Client: How does a small helical binder grip a surface of strands and loops, where greasy side chains lie among charges and exposed backbone groups? The target is a bacterial DUF3124 domain-containing protein.

Target sequence: MKLYPYILAIAVIFLASCQSTNISPKSQPDSIQATPVQKIVTLDKNFKIASGQTIYVPVYSHIYHHNKQEIFELAVTLSIRNTDLTNPIVITSVRYYNSEGKLIKQYLERPIQLDALASTDFFINRNDTSGGLGANFIVEWVAQTEISEPIVEAVMIGTDFQQGISFISPGRAIKSQNNDKRSSLK

Starting minibinder: QDIFDLYQEYLRVRNENRGKGNAADVALFRRMRAEDPELFEAFVEFMSQLAREQGTGFDEAYAAFEAAQ

The predicted pose of the binder on its target:
């Protein structure tokens, strides 16, 4: 019977494919730029704030497919880009909230400096659906100079065997309107 | 411990006490000042600058703290 050679060849292809897919992320070519080390800074009394923003970024951990009982899971990449050609910014907060406004995660252990044209990113796995359709990032940054406004946006990506979707969610600068008058009851 | 550590603790306390007034903030500021007065003053200056640029609830919380002294 000559079926065993084909079964063995199919199994070898699957094993080679599994071993290729099981190769650690470090199997990528070395010519890919290494992930930049985050530049940690200390905020002291001499740090004078000249500009800053709070940025709201809409995020989807999943979306509906055929109906509300069928979800399509999305991986999320948040990027923060210093667009200034000369001056650095400091990221002071990256917080992830679910659709009910509950804090899921704070991403920063330390303030991060982004030099001119530098960027950084944060990632949410596709299997993490805790955010929902109305999730968000809150990103806060400051600078000691006037600067060109950073670009803050999220990319959502979902894939299956035959198709993939991706879309961008741009951040929007917001201002707390409640800190002066209405927050006295909080 | 530095200004950022105090800032992170402040954000955590505000998030845990959202909608409950400033009592937790006042208690936090008393603890911060008692533990390290110089660091607390630096934190207050940093937060005052931040509030000018971004708007925060810090000014109201700090005013409540000062009134309670």

Consultant: It must cover the nonpolar patches while giving polar groups partners to replace the water they lose. The structures and binding outcomes here are all computed predictions, not measurements.

Client: What happens with binder mutations R18→I, Q54→W and E60→H together?

Consultant: The design ranks far lower and has no reliable placement. Originally, loop residue R18 hydrogen-bonds to target G101, Q54 bonds to target Q53, T54 and W141, and E60 has no lasting contact. No single mutation can be blamed.

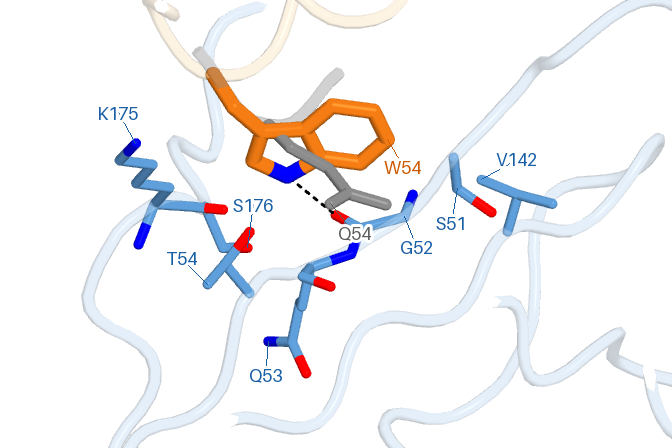
Q54→W near target G52, Q53 and T54, with the old side chain gray, the new one orange and target residues blue. These views use one predicted model apiece and draw its polar contacts as dashes; the text counts only contacts that most of the models share.

Client: And E53→Q, in helix 3?

Consultant: The rank is about the same, so the start stays. Glutamine still rests against target I49 and S51 and adds a backbone bond with target Q177. The negative charge seems dispensable.

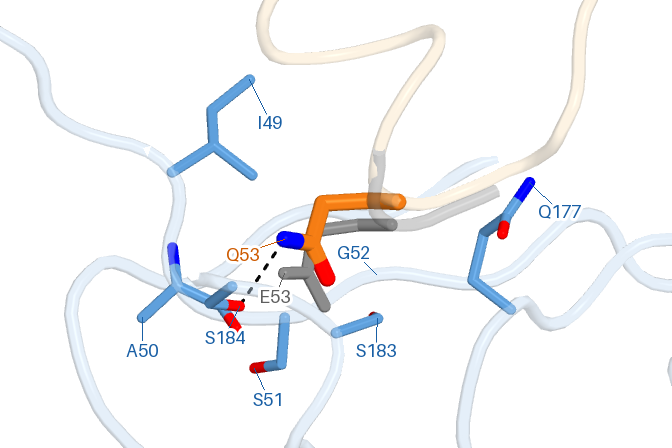
E53→Q beside target I49, S51 and Q177.

Client: What about N15→Y, in helix 1?

Consultant: It ranks about level and is not kept. Asparagine touches target L103, while tyrosine also reaches Y97 and K102 and bonds to the G101 and L103 backbones. Binder R18 loses its G101 bond, perhaps offsetting this.

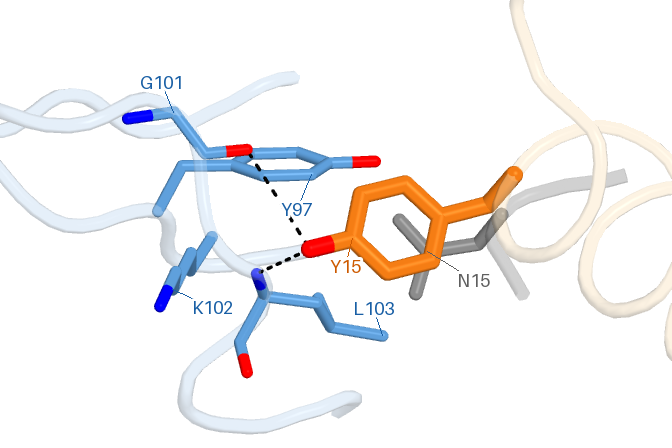
N15→Y with target Y97, G101, K102 and L103.

Client: How does F4→Y fare on that helix?

Consultant: It ranks higher and becomes the best design so far. The ring still lies against target T92, E109, R110 and P111, and gains a hydrogen bond to the T92 backbone. The added hydroxyl probably anchors a ring that already fits.

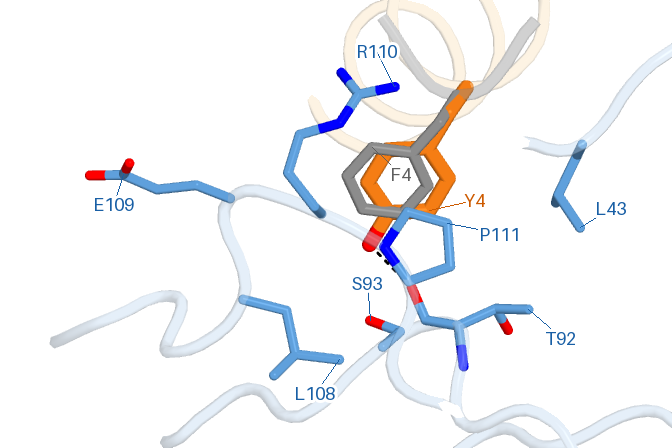
F4→Y among target T92, E109, R110 and P111.

Client: Suppose that design takes I3→M, D5→E and R18→Y.

Consultant: It ranks far lower. Beforehand, I3 touches target D44, D5 pairs with target R110, and R18 bonds to target G101. The variant's position is too uncertain to show which loss matters.

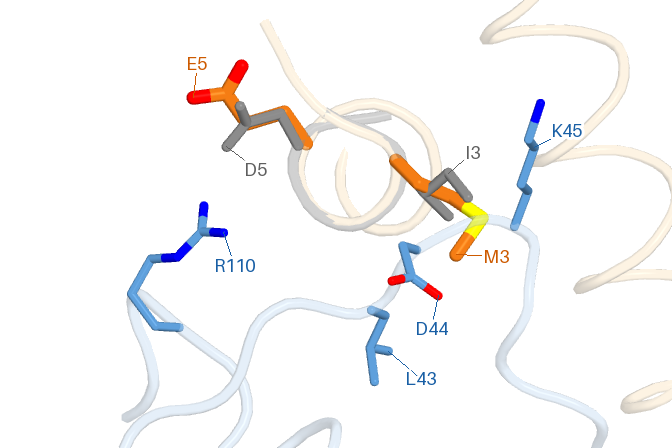
I3→M and D5→E near target L43, D44 and R110.

Client: Or D2→W, Q8→Y and D59→W?

Consultant: This trial also ranks far lower, with no dependable pose. Bulky rings replace D2, which pairs with target R110, Q8, which bonds to target Q106 and L108, and D59, which has no regular partner. Their effects cannot be separated.

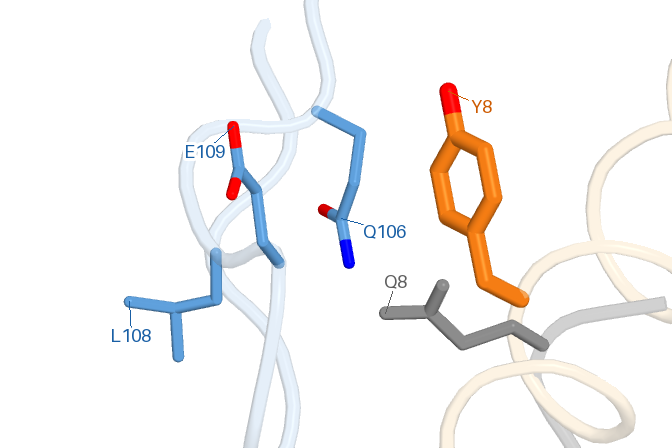
Q8→Y near target Q106, L108 and E109.

Client: What does N15→D do?

Consultant: It ranks far higher and is carried forward with Y4. Asparagine only grazes target Y97 and L103. Aspartate sits against both, hydrogen-bonds to Y97 and forms a salt bridge with target R95, which binder Q8 and L11 now also contact. Since tyrosine made little difference here, charge pairing probably matters more than coverage.

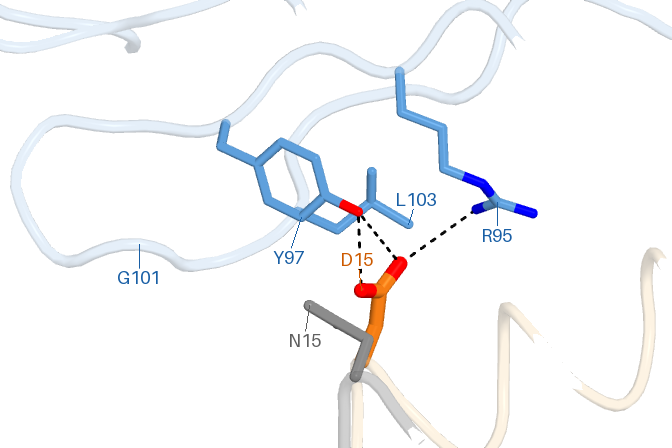
N15→D with target R95, Y97 and L103.

Client: And Q54→W alone?

Consultant: That ranks lower. Glutamine's bonds to target T54 and the Q53 backbone vanish, and the binder shifts as tryptophan lies against target G52, K175, S176 and Q177. The new packing apparently fails to repay those losses.

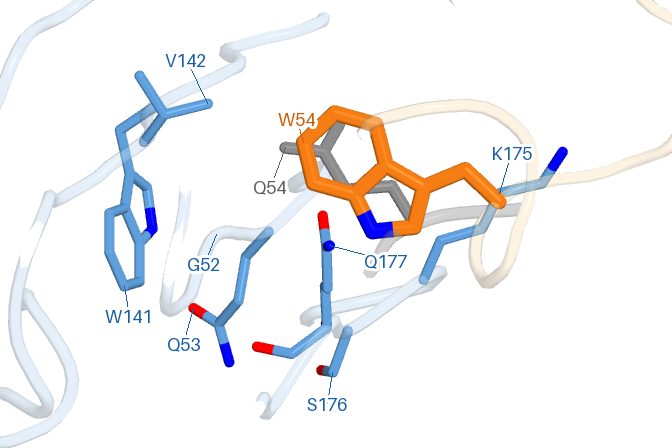
Q54→W beside target G52, K175, S176 and Q177.

Client: How about I3→Q, early in helix 1?

Consultant: The result ranks far lower, although glutamine keeps the contact with target D44 and adds bonds to the L43 and D44 backbones. Binder Q8 loses target R95, and binder R14 comes near that like charge. Those changes may contribute, as may the cost of stripping water from an amide.

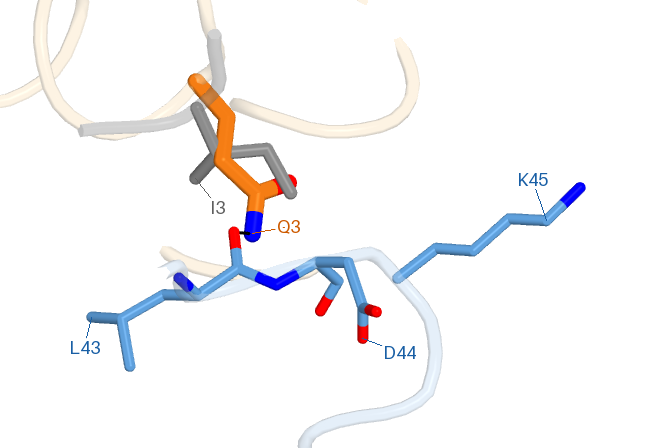
I3→Q with target L43, D44 and K45.

Client: What comes of Y4→F, Q49→S and Q54→Y together?

Consultant: They rank far lower. Position 4 loses its bond to the target T92 backbone, and position 49, in helix 3, loses its bond to the target I49 backbone. Y54 bonds to target E140 in place of glutamine's partners, and the pose moves. This trial alone cannot apportion the damage.

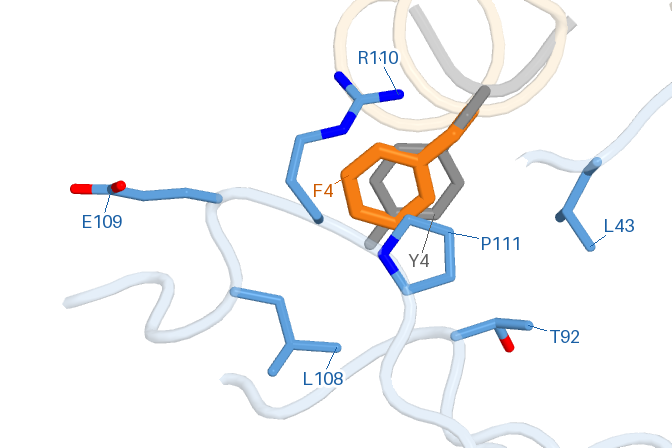
Y4→F among target T92, L108, R110 and P111.

Client: What about Q54→D?

Consultant: Aspartate ranks lower. It keeps none of glutamine's contacts with target G52, Q53 and T54, and the binder shifts. A shorter, negative side chain may be poorly suited to the neighborhood of target E140.

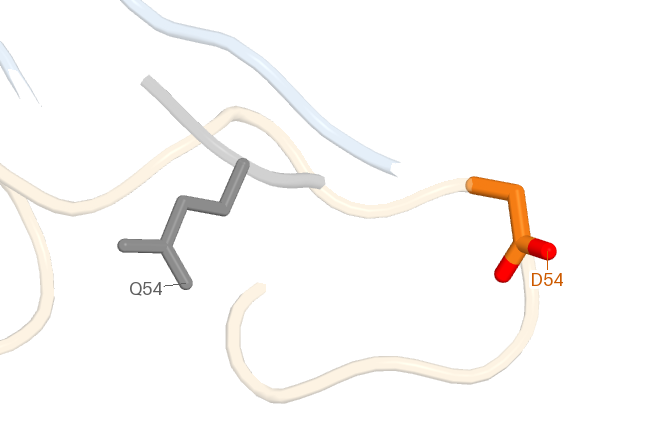
Q54→D, with the old binder laid onto the new pose.

Client: And the opposite charge, Q54→K?

Consultant: Lysine ranks lower too. The same contacts disappear without replacement at this position, and the pose moves again. As both charges lose, giving up glutamine's interactions is a likelier common cause than repulsion.

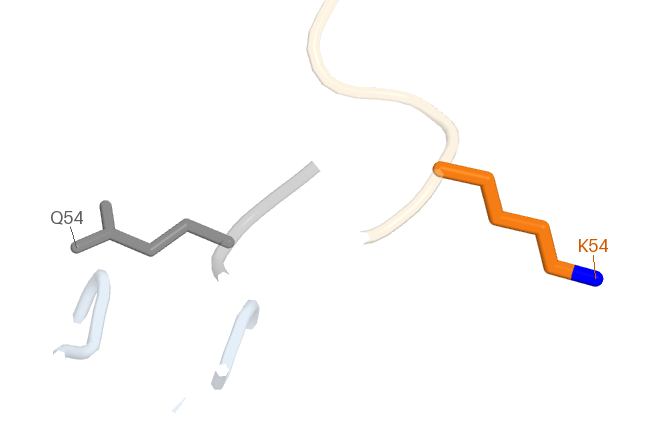
Q54→K, with the old binder superimposed on the new pose.

Client: How does Q54→Y do by itself?

Consultant: It ranks lower, so Q54 stays. Tyrosine touches target G52, Q53, T54 and E140 but makes none of glutamine's hydrogen bonds. Packing alone seems insufficient here.

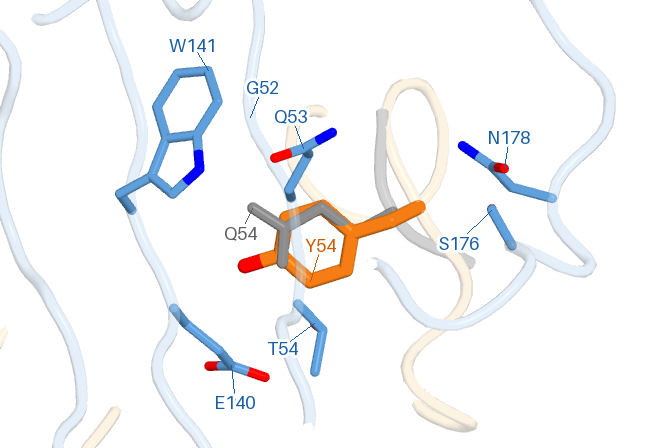
Q54→Y near target G52, Q53, T54 and E140.

Client: What about combining D5→F, E53→S and Q54→Y?

Consultant: The combination ranks higher, and all three join the best design so far. F5 gives up the salt bridge to target R110 and finds no steady partner. S53 leaves target I49, keeps S51 and makes a backbone bond with N178. Y54 now hydrogen-bonds to target E140 while lying against G52, Q53, K175 and S176. The smaller serine may let tyrosine settle differently, but no mutation can take sole credit.

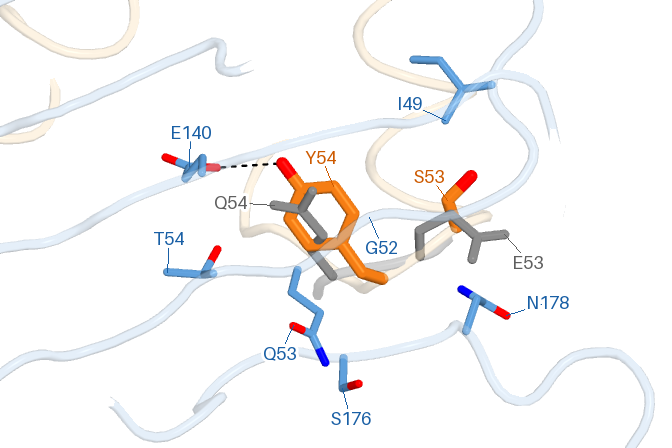
Q54→Y and E53→S with target G52, E140, S176 and N178.

Client: From there, what does Y4→F do?

Consultant: It ranks far lower. Phenylalanine keeps the ring contacts and adds target L43 and L108, but cannot bond to the T92 backbone. Binder Q8 and Y54 also lose their respective bonds to target L108 and E140. This isolates the hydroxyl, which appears to help align the wider interface.

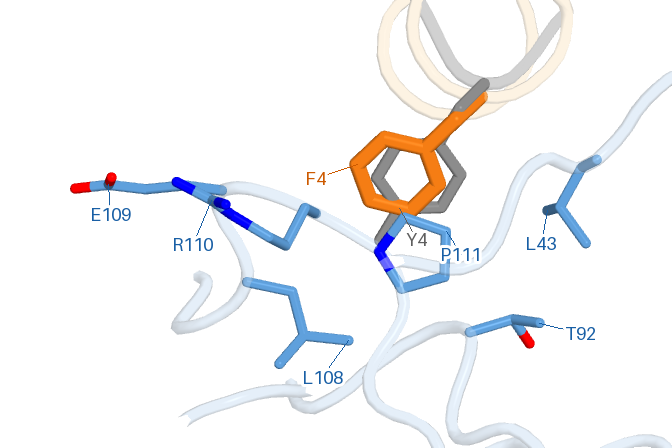
Y4→F beside target L43, T92, L108 and P111.

Client: And Y54→M?

Consultant: Methionine ranks far lower. It touches target G52, Q53 and T54, but gives up the E140 bond and the contacts with K175 and S176. That again suggests this position needs a hydrogen bond as well as packing.

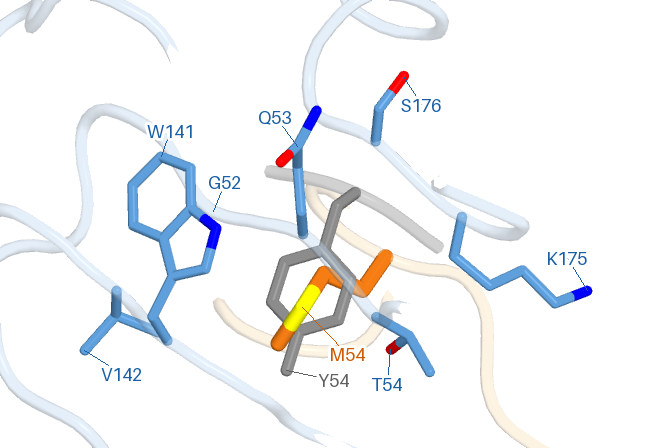
Y54→M near target G52, Q53, T54 and K175.

Client: What happens with Q8→N?

Consultant: The design ranks far lower. Glutamine links target R95 and the L108 backbone, whereas asparagine, one carbon shorter, bonds to target Q106. Binder Y54 also loses its bond to target E140. With the amide unchanged, reach is the likely issue.

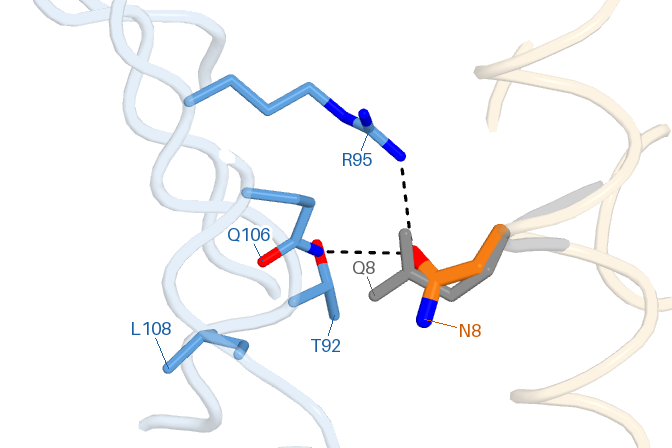
Q8→N with target R95, Q106 and L108.

Client: Which design is best overall?

Consultant: The one carrying F4→Y, D5→F, N15→D, E53→S and Q54→Y. It ranks far higher than the start, and its interface is predicted with confidence.

Final sequence: QDIYFLYQEYLRVRDENRGKGNAADVALFRRMRAEDPELFEAFVEFMSQLARSYGTGFDEAYAAFEAAQ

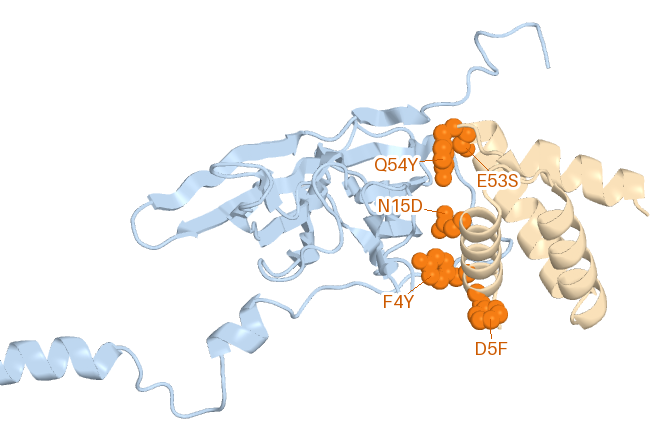
The final complex, with the target pale blue, the binder pale orange and side chains that differ from the start as orange spheres.

Client: So what does this target want from a binder?

Consultant: The predictions favor well-placed polar groups supported by packing. On helix 1, that means tyrosine at 4 for the target T92 backbone, glutamine at 8 to span target R95 and L108, and aspartate at 15 for target R95 and Y97. Isoleucine is preferred over glutamine at 3.

On helix 3, nonpolar F46 and L50 cover target I49, while Q49 bonds to the nearby target backbone. These residues, like binder Y7 with its bond to target E140, are never varied alone. Position 54 favors a neutral side chain that both packs and hydrogen-bonds: glutamine, or tyrosine when accompanied by F5 and S53.

The predictions argue against removing the hydroxyl at 4, shortening the side chain at 8, and placing a charge, or bulk without a hydrogen bond, at 54.